The starting design is a 64-residue minibinder that lays two helices across a mostly loop-built surface of a bacterial glutathione peroxidase.

Target sequence: MRFLLGTLFLLITFTSVSASNLFELTAPDIDGSKLPLEVFHGKVVMVVNTASRCGFTPQYKGMEEIYQKYQDQGFVVLGFPSNDFNQEFSSNEKIKEFCEGFRISFPLFASASVKGPEKQPVFNFLTNSSPHKAMQGDVRWNFEKFLVDRQGKVIARYPSAVPPTHPQIVNEIKKLL

Starting design: QEEAEEIEEEFDRLMEELQEVEDELYDGREDQDDEEQAELKREAGELMEELLALYDEYMEVVEQ

Backbone model:
């Protein structure tokens, strides 16, 4: 009786656990501490990929302005610096010092990739969870804006050229508040 | 609609021009004199204003 040794080929499927909302994620803050985004649960969130040496860098002022105006109603801005477009400092300490010059009071995160295969989990979520396929895909420049509702679902995405104080953005924030 | 698609194509074209101007400005700034930097900054500012105007036009088209 010949026993056929069948080679059991175990297919190891890598199932990446996809976040169903923003608040399931954790990201390192600008000081390197792991920050669970659950601390922002129940707030309307604007997420912005940022850079210190971009023509759109003056938008930091508008980001702080809307943060100050709406924070008491449950709004927060989260800044995610990146050097993916070659317009950021190489150290988080320099980024933090630069942002202090704008008097930024909203949370800043550690610089990391926001596009490509190595993009950080927050941007993988944002760019794959946009409500329309035309809004999906990697960020194309610095200062793209994403609006996220109080349950952590992506509601809207705005290109770099649209300032954070634009009526379209402000009206959507008000609807979500 | 064809009008919205034409605006999208122009927006994308101007975005590419802005990115090229910005790359030249910030990658090459140590080799530029003050006049070259001022010209590139003016060009970038004009493109940013045009891009915003195209976005506003696009939103008027798609909201009707």
């Amino acid at each position: 009786m010949r026993f056929l040794l069948g080679t059991l080929f175990l297919l190891i499927t890598f199932t990446s656990v996809s976040a169903s909302n923003l608040f399931e994620l954790t990201a390192p803050d600008i000081d390197g501490s792991k920050l669970p985004l659950e601390v922002f649960h129940g707030k309307v969130v604007m997420v912005v990929n940022t850079a210190s040496r971009c023509g759109f860098t003056p938008q930091y002022k508008g980001m702080e302005e809307i943060y100050q105006k709406y924070q008491d109603q449950g709004f927060v801005v989260l800044g995610f610096p990146s050097n993916d477009f070659n317009q950021e400092f190489s150290s988080n300490e320099k980024i933090k010092e630069f942002c202090e010059g704008f008097r930024i009071s909203f949370p800043l995160f550690a610089s990391a990739s926001v596009k490509g295969p190595e993009k950080q989990p927050v941007f993988n979520f944002l760019t794959n969870s946009s409500p329309h396929k035309a809004m999906q895909g990697d960020v194309r420049w610095n200062f793209e804006k994403f609006l996220v509702d109080r349950q952590g679902k992506v509601i809207a995405r705005y290109p770099s050229a649209v300032p954070p104080t634009h009526p379209q953005i402000v009206n959507e924030i008000k609807k979500l508040l | 609609q064809e009008e919205a698609e034409e605006i999208e194509e122009e927006f994308d074209r101007l975005m590419e021009e802005l990115q090229e101007v910005e790359d030249e400005l910030y990658d090459g700034r140590e080799d530029q004199d003050d006049e070259e930097q001022a010209e590139l900054k003016r060009e970038a500012g004009e493109l940013m204003e045009e891009l915003l105007a195209l976005y506003d036009e696009y939103m008027e088209v798609v909201e009707q």

The binder's first helix runs past the target's R53 to F56, Q87, R140 and W141. Its second helix also meets the target's G55 and F56, then follows the stretch from P159 to Q168. All structures here are computed, as is every verdict on whether a change helps binding, harms it or leaves it alone. Each step alters the current lead, meaning the best design so far, and changes always refer to binder residues.

Problem. The binder's R29 lies near the target's R53, a like charge. Would the R29Y variant be predicted to engage the target better than the starting design?

Solution. No, the two come out about even. Y29 finds no lasting partner, and the binder's L51 loses its contact with the target's A161. Relieving the repulsion brings no net benefit, so the starting design remains the lead.

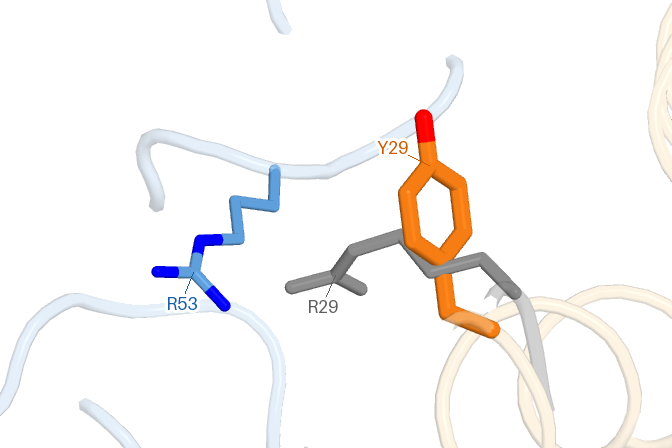
R29Y beside the target's R53, with the old side chain in gray, the new one in orange and target residues in blue. Throughout, dashed lines are the polar contacts of just the one model drawn; some don't hold up in repeat predictions, and the text doesn't count them.

Problem. The binder's M15 rests against the target's W141. Assess whether M15S is likely to gain or lose predicted affinity.

Solution. Likely neither, and the change is not kept. Serine gives up the tryptophan contact, while the binder's Y55 reaches the target's Q168 and its R29 no longer sits close to the target's R53. Either methionine contributes little here or these shifts offset its loss.

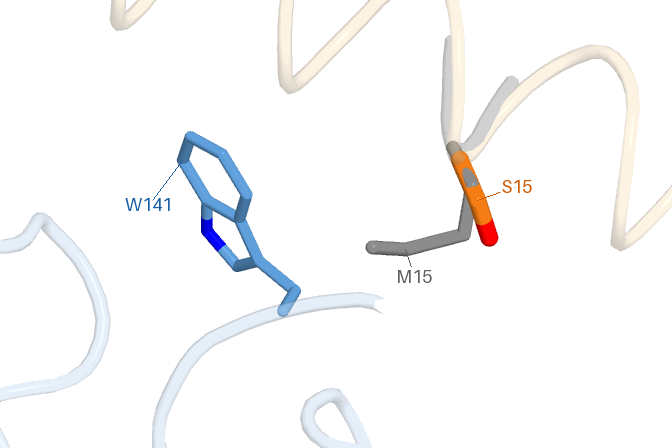
M15S with the target's W141.

Problem. The binder's M48 lies against the target's G55 and F56. Is M48K predicted to be a gain-of-affinity substitution?

Solution. No, computed affinity drops sharply, and methionine stays. Lysine still meets F56 and even hydrogen bonds to the G55 backbone. That bond may not repay the cost of drawing a positive charge out of water and holding it beside an aromatic patch.

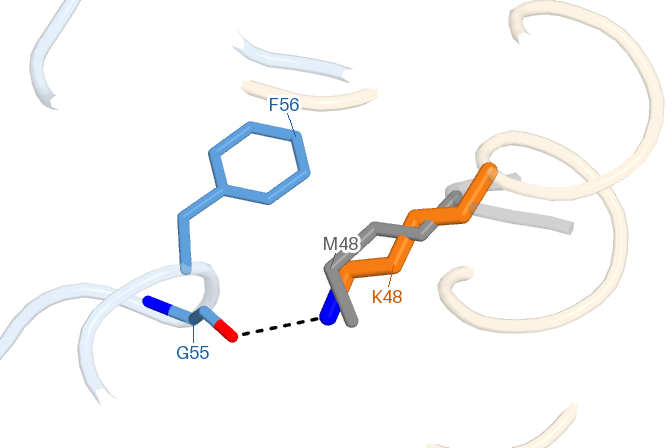
M48K with the target's G55 and F56.

Problem. The binder's Q19 hydrogen bonds to the backbone of the target's R140 and leans on its W141. Is Q19E modelled as a tighter or a looser binder than the current lead?

Solution. Neither, so the lead stands. Glutamate keeps the W141 contact and trades the backbone bond for a salt bridge with R140. The arginine already pairs with the binder's D12, which may limit the value of another acid.

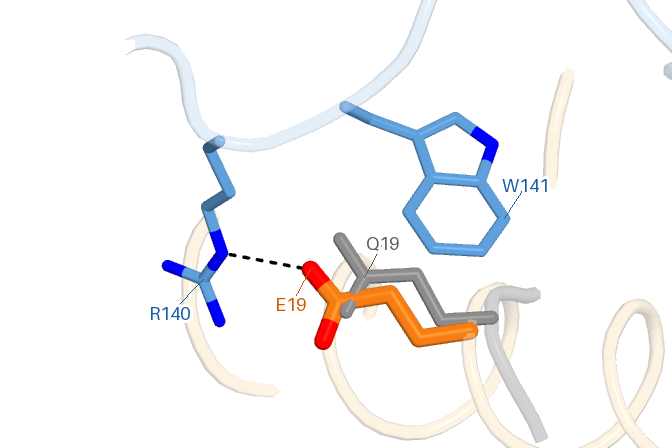
Q19E with the target's R140 and W141.

Problem. The binder's D27, on the first helix, has no consistent contact with the target. Is D27Q expected to strengthen or weaken the complex?

Solution. It is predicted to strengthen it, and D27Q joins the lead. Glutamine has no consistent contact either, so contacts do not explain the gain. Glutamine generally suits a helix better than aspartate, which could steady this end of the binder.

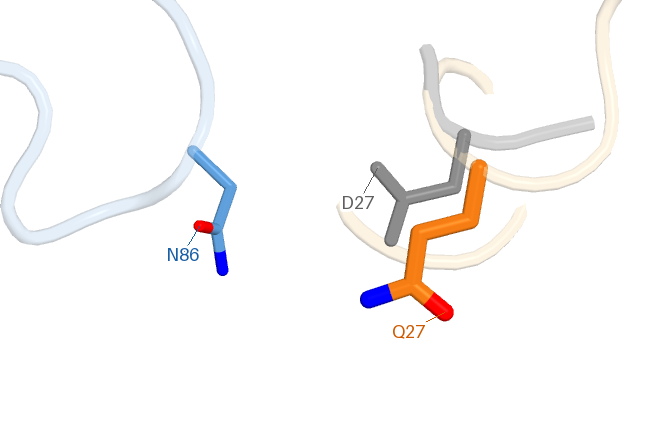
D27Q with the target's N86.

Problem. The binder's L51 sits against the target's A161. Would the L51Y variant be preferred over the current lead in predicted binding?

Solution. No, the lead is far ahead. The variant cannot be placed reliably on the target, so its contacts are unknown. Plausibly the space facing the small alanine has no room for a tyrosine ring.

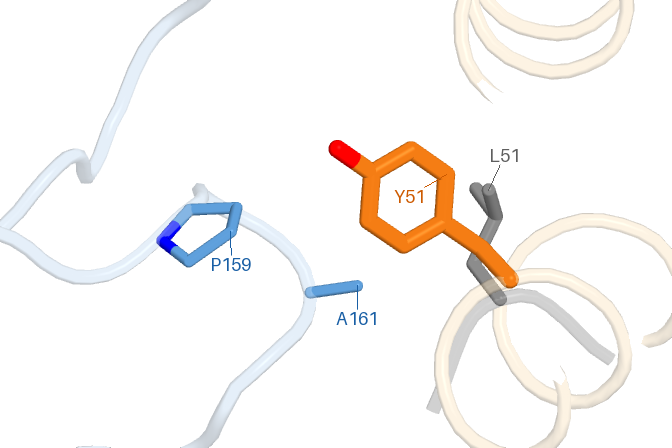
L51Y with the target's P159 and A161.

Problem. The binder's E63 hydrogen bonds to the target's Q168. Assess whether E63N is likely to gain or lose modelled affinity.

Solution. Affinity probably holds, and the lead is unchanged. The shorter asparagine only brushes Q168. A hydrogen bond at the binder's tip, where water can compete for it, seems to be worth little.

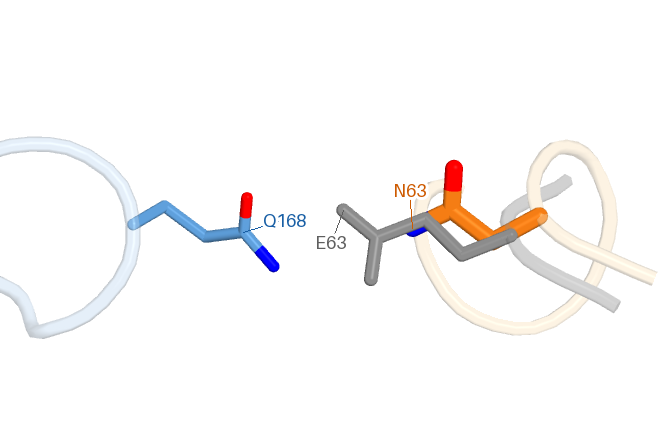
E63N with the target's Q168.

Problem. The binder's Q19 bonds to the target's R140 backbone and touches its W141. Does Q19M raise computed affinity?

Solution. No, it is essentially unchanged, and glutamine stays. Methionine keeps the W141 contact but loses the hydrogen bond. Since glutamate is also tolerated, lying along the tryptophan may matter more than the group at the end of the side chain.

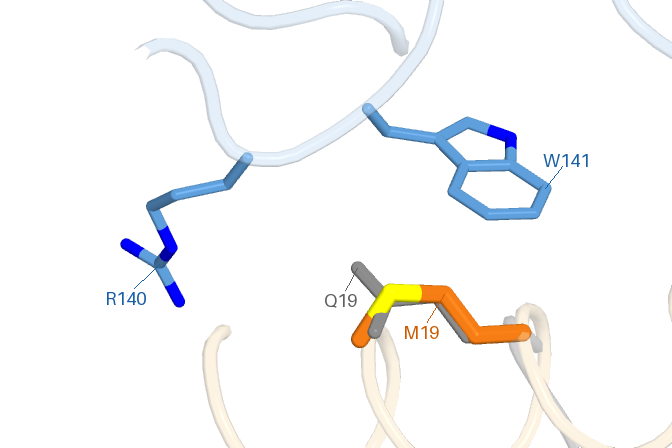
Q19M with the target's R140 and W141.

Problem. The binder's M48 covers the target's G55 and F56. Relative to the current lead, is M48Q predicted to bind more tightly or more loosely?

Solution. Neither; it roughly matches the lead and is not adopted. Glutamine hydrogen bonds to the G55 backbone and meets F56, just as lysine did. Their different outcomes suggest that the site accepts a neutral polar group of about methionine's size but objects to lysine's charge or extra length.

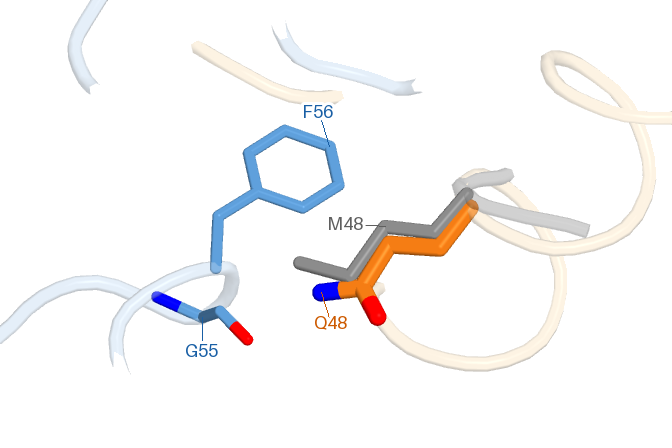
M48Q with the target's G55 and F56.

Problem. The binder's Y55 spans the target's P159, V162 and H166. Does Y55I strengthen or weaken the modelled complex?

Solution. It weakens it greatly and is dropped. No dependable binding arrangement emerges. Isoleucine is hydrophobic, but it is short and branches near the backbone, so it probably cannot cover the surface that the flat ring does.

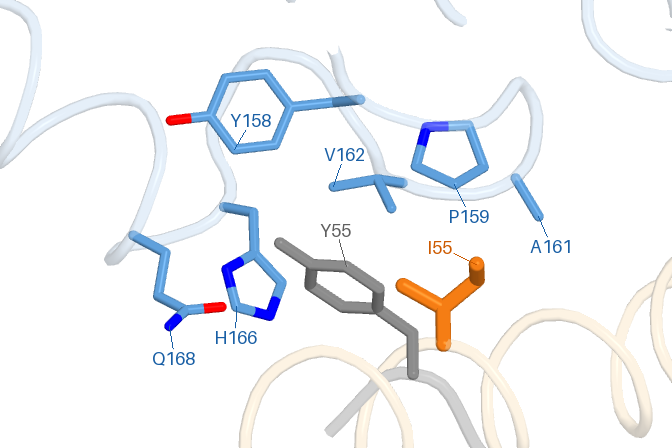
Y55I with the target's Y158, P159, A161, V162, H166 and Q168.

Problem. The binder's E22 hydrogen bonds to the target's G55 backbone and Q87, its Q19 bonds to the target's R140 backbone, and both touch the target's W141. Would Q19K+E22D be predicted to outperform the current lead?

Solution. No, the lead is predicted to bind better and is retained. Both new residues preserve those contacts, and the binder's Q27 adds a hydrogen bond to the target's N86 backbone, so contacts do not account for the decline. Lysine's charge near R140 or aspartate's shorter reach could be responsible, but this step cannot separate them.

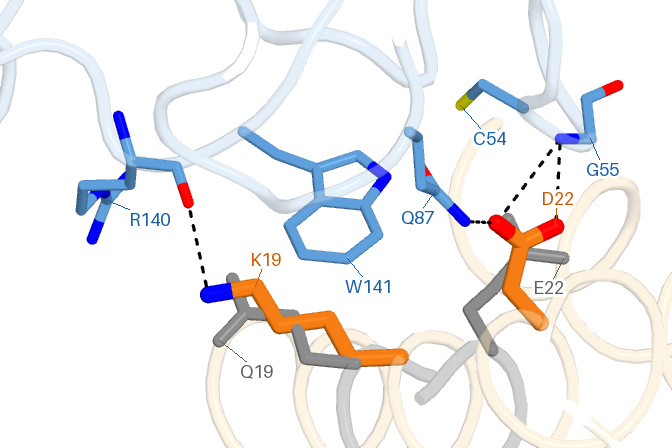
Q19K+E22D with the target's C54, G55, Q87, R140 and W141.

Problem. The binder's Y26 lies over the target's R53 and C54, and its M48 over the target's G55 and F56. Assess whether Y26F+M48F is likely to gain or lose computed affinity.

Solution. It is likely to lose a great deal, and neither change is kept. The binder's F26 extends its contacts to the target's G55 and Q87, while F48 keeps methionine's partners. Wider contact is evidently no guarantee. A rigid ring may fit position 48 poorly, or the tyrosine hydroxyl may be missed.

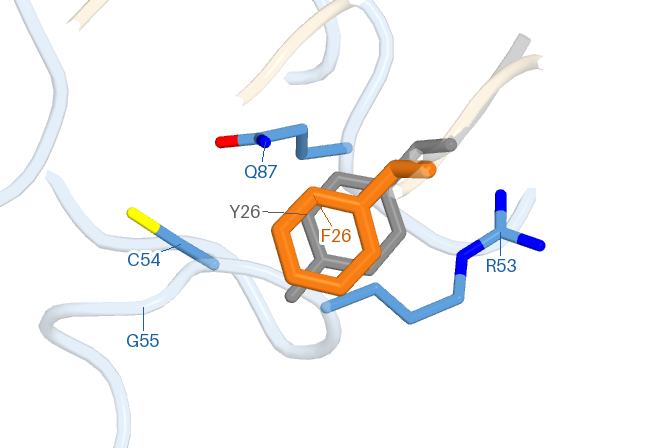
Y26F with the target's R53, C54, G55 and Q87.

Problem. The binder's E22 links the target's G55 backbone, Q87 and W141. Is E22Y expected to improve affinity?

Solution. No, predicted affinity falls steeply, and glutamate stays. The variant's position on the target becomes uncertain. A bulky ring is unlikely to reproduce the hydrogen bonds that a compact carboxylate accepts between these loops.

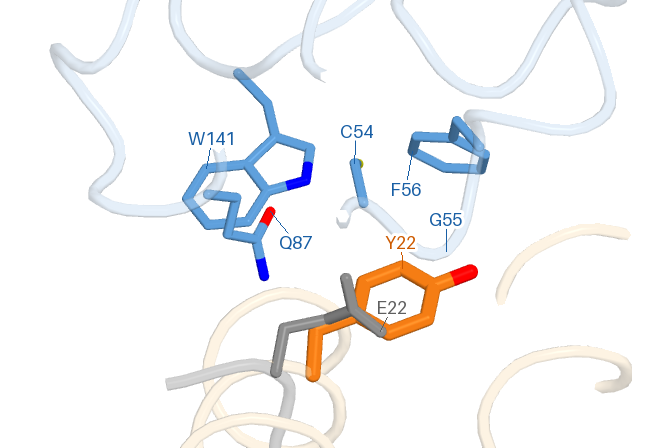
E22Y with the target's C54, G55, F56, Q87 and W141.

Problem. The binder's Q19 engages the target's R140 and W141, and its M48 the target's G55 and F56. Is Q19I+M48S modelled as tighter or looser than the current lead?

Solution. Much looser, so the lead holds. Isoleucine retains only the W141 contact, and serine merely grazes the target's F56 and A161. Q19M lost the same backbone bond harmlessly, which casts suspicion on the space left at position 48, though isoleucine's branching could also contribute.

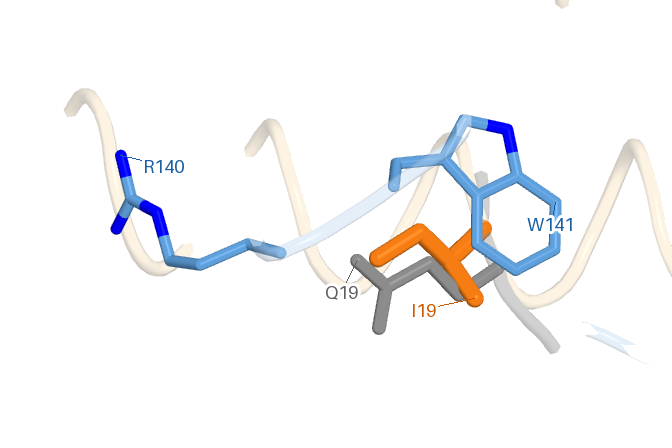
Q19I with the target's R140 and W141.

Problem. The binder's M15 touches the target's W141, and its L18 the target's F56. Is M15F+L18F predicted to strengthen or weaken the complex?

Solution. It strengthens the computed complex, and both changes enter the lead alongside D27Q. The binder's F15 meets the target's R140, W141 and S160, while F18 bridges the target's F56 and W141. The broad rings probably fill out the surface around the tryptophan, although neither can be credited alone.

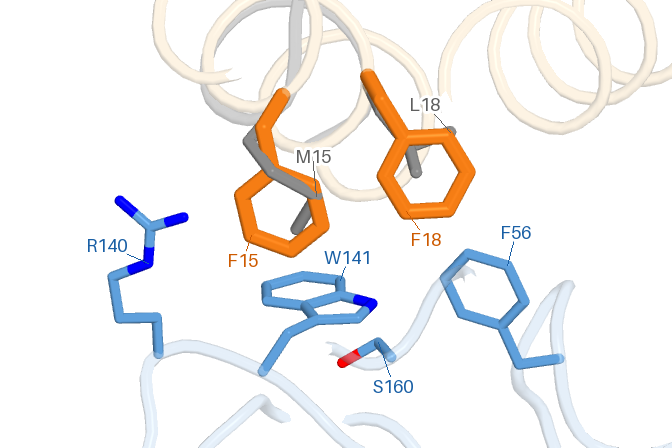
M15F+L18F with the target's F56, R140, W141 and S160.

Problem. The binder's F18 contacts the target's F56 and W141. Would the F18D variant be favored over the current lead in predicted binding?

Solution. No, it fares far worse and is discarded. Its placement on the target is unreliable. Aspartate would remove the ring and put a charge against an aromatic surface, with little to compensate for shedding its water.

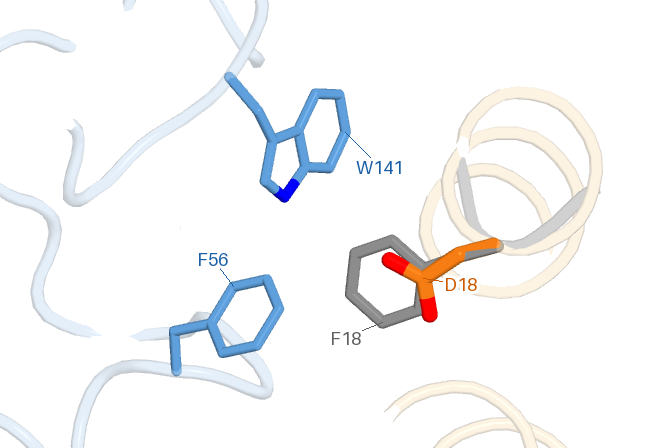
F18D, with the variant laid onto the earlier design's pose, beside the target's F56 and W141.

Problem. The binder's D12 forms a salt bridge with the target's R140, and its L51 now only skims the target's A161. Assess whether D12E+L51V is likely to gain or lose predicted affinity.

Solution. It is likely to lose heavily, leaving the lead in place. Glutamate keeps the salt bridge, valine settles against A161, and the binder's L52 gains the target's V162. However, the binder's M48 loses the target's G55, and its Y55 loses the target's H166. The second helix may be seated differently, but the blame cannot be pinned on either change.

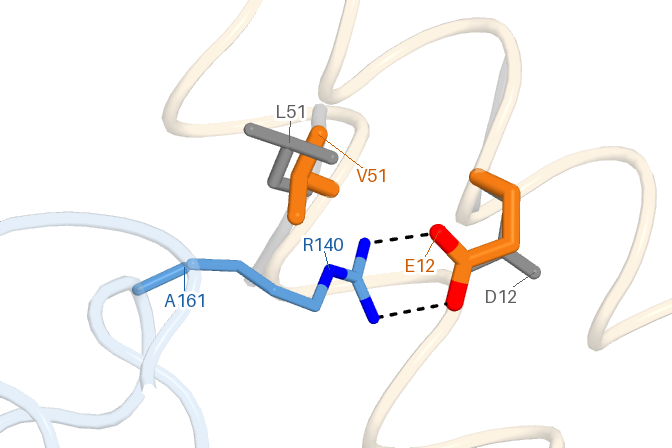
D12E+L51V with the target's R140 and A161.

Problem. The binder's A44, on the second helix, makes no regular contact with the target. Is A44E a gain-of-affinity substitution in the model?

Solution. Yes, predicted affinity improves, and A44E is carried forward. Glutamate comes only lightly into contact with the target's G55, too little to explain the gain. Longer-range attraction to the target's R53 is one untested possibility.

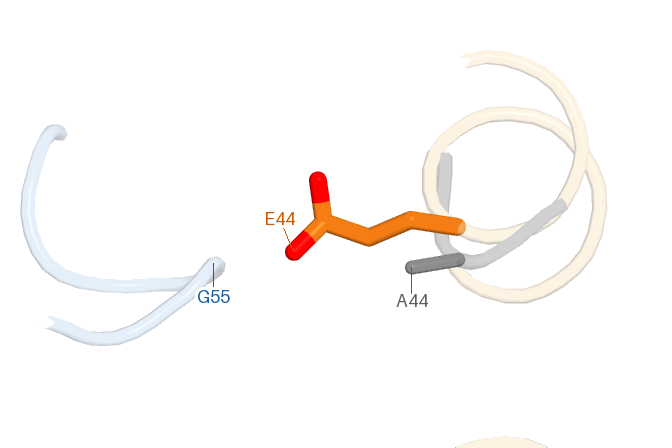
A44E with the target's G55.

The best design overall carries M15F+L18F+D27Q+A44E. It has a confidently modelled interface and is predicted to bind far better than the starting design.

Final design: QEEAEEIEEEFDRLFEEFQEVEDELYQGREDQDDEEQAELKREEGELMEELLALYDEYMEVVEQ

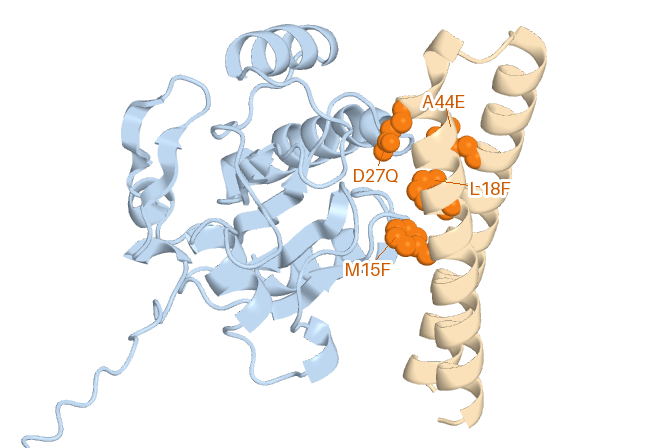
The final complex, with the target in pale blue, the binder in pale orange and the side chains that differ from the start as orange spheres.

The predictions favor a binder that covers the target's F56 and W141 with hydrophobic side chains, best supplied here by phenylalanines at binder positions 15 and 18 together. Next to these, they favor E22 bonding to the target's G55 backbone and Q87. On the second helix, they favor a neutral, flexible methionine or glutamine at 48, leucine at 51 facing the target's A161, and tyrosine at 55 across the target's P159, V162 and H166. The binder's D12 and Y26 are worth retaining, though neither was changed alone.

Binder positions 19, 29 and 63 tolerate the single changes tried, while Q27 and E44 improve predicted binding with little or no direct contact. The predictions argue against aspartate at 18, lysine at 48, tyrosine at 22 or 51, and isoleucine at 55. Very small or aromatic residues at 48 are also suspect, though they were seen only in paired changes. On this target, an added contact appears useful only when the side chain's size and charge suit its surroundings.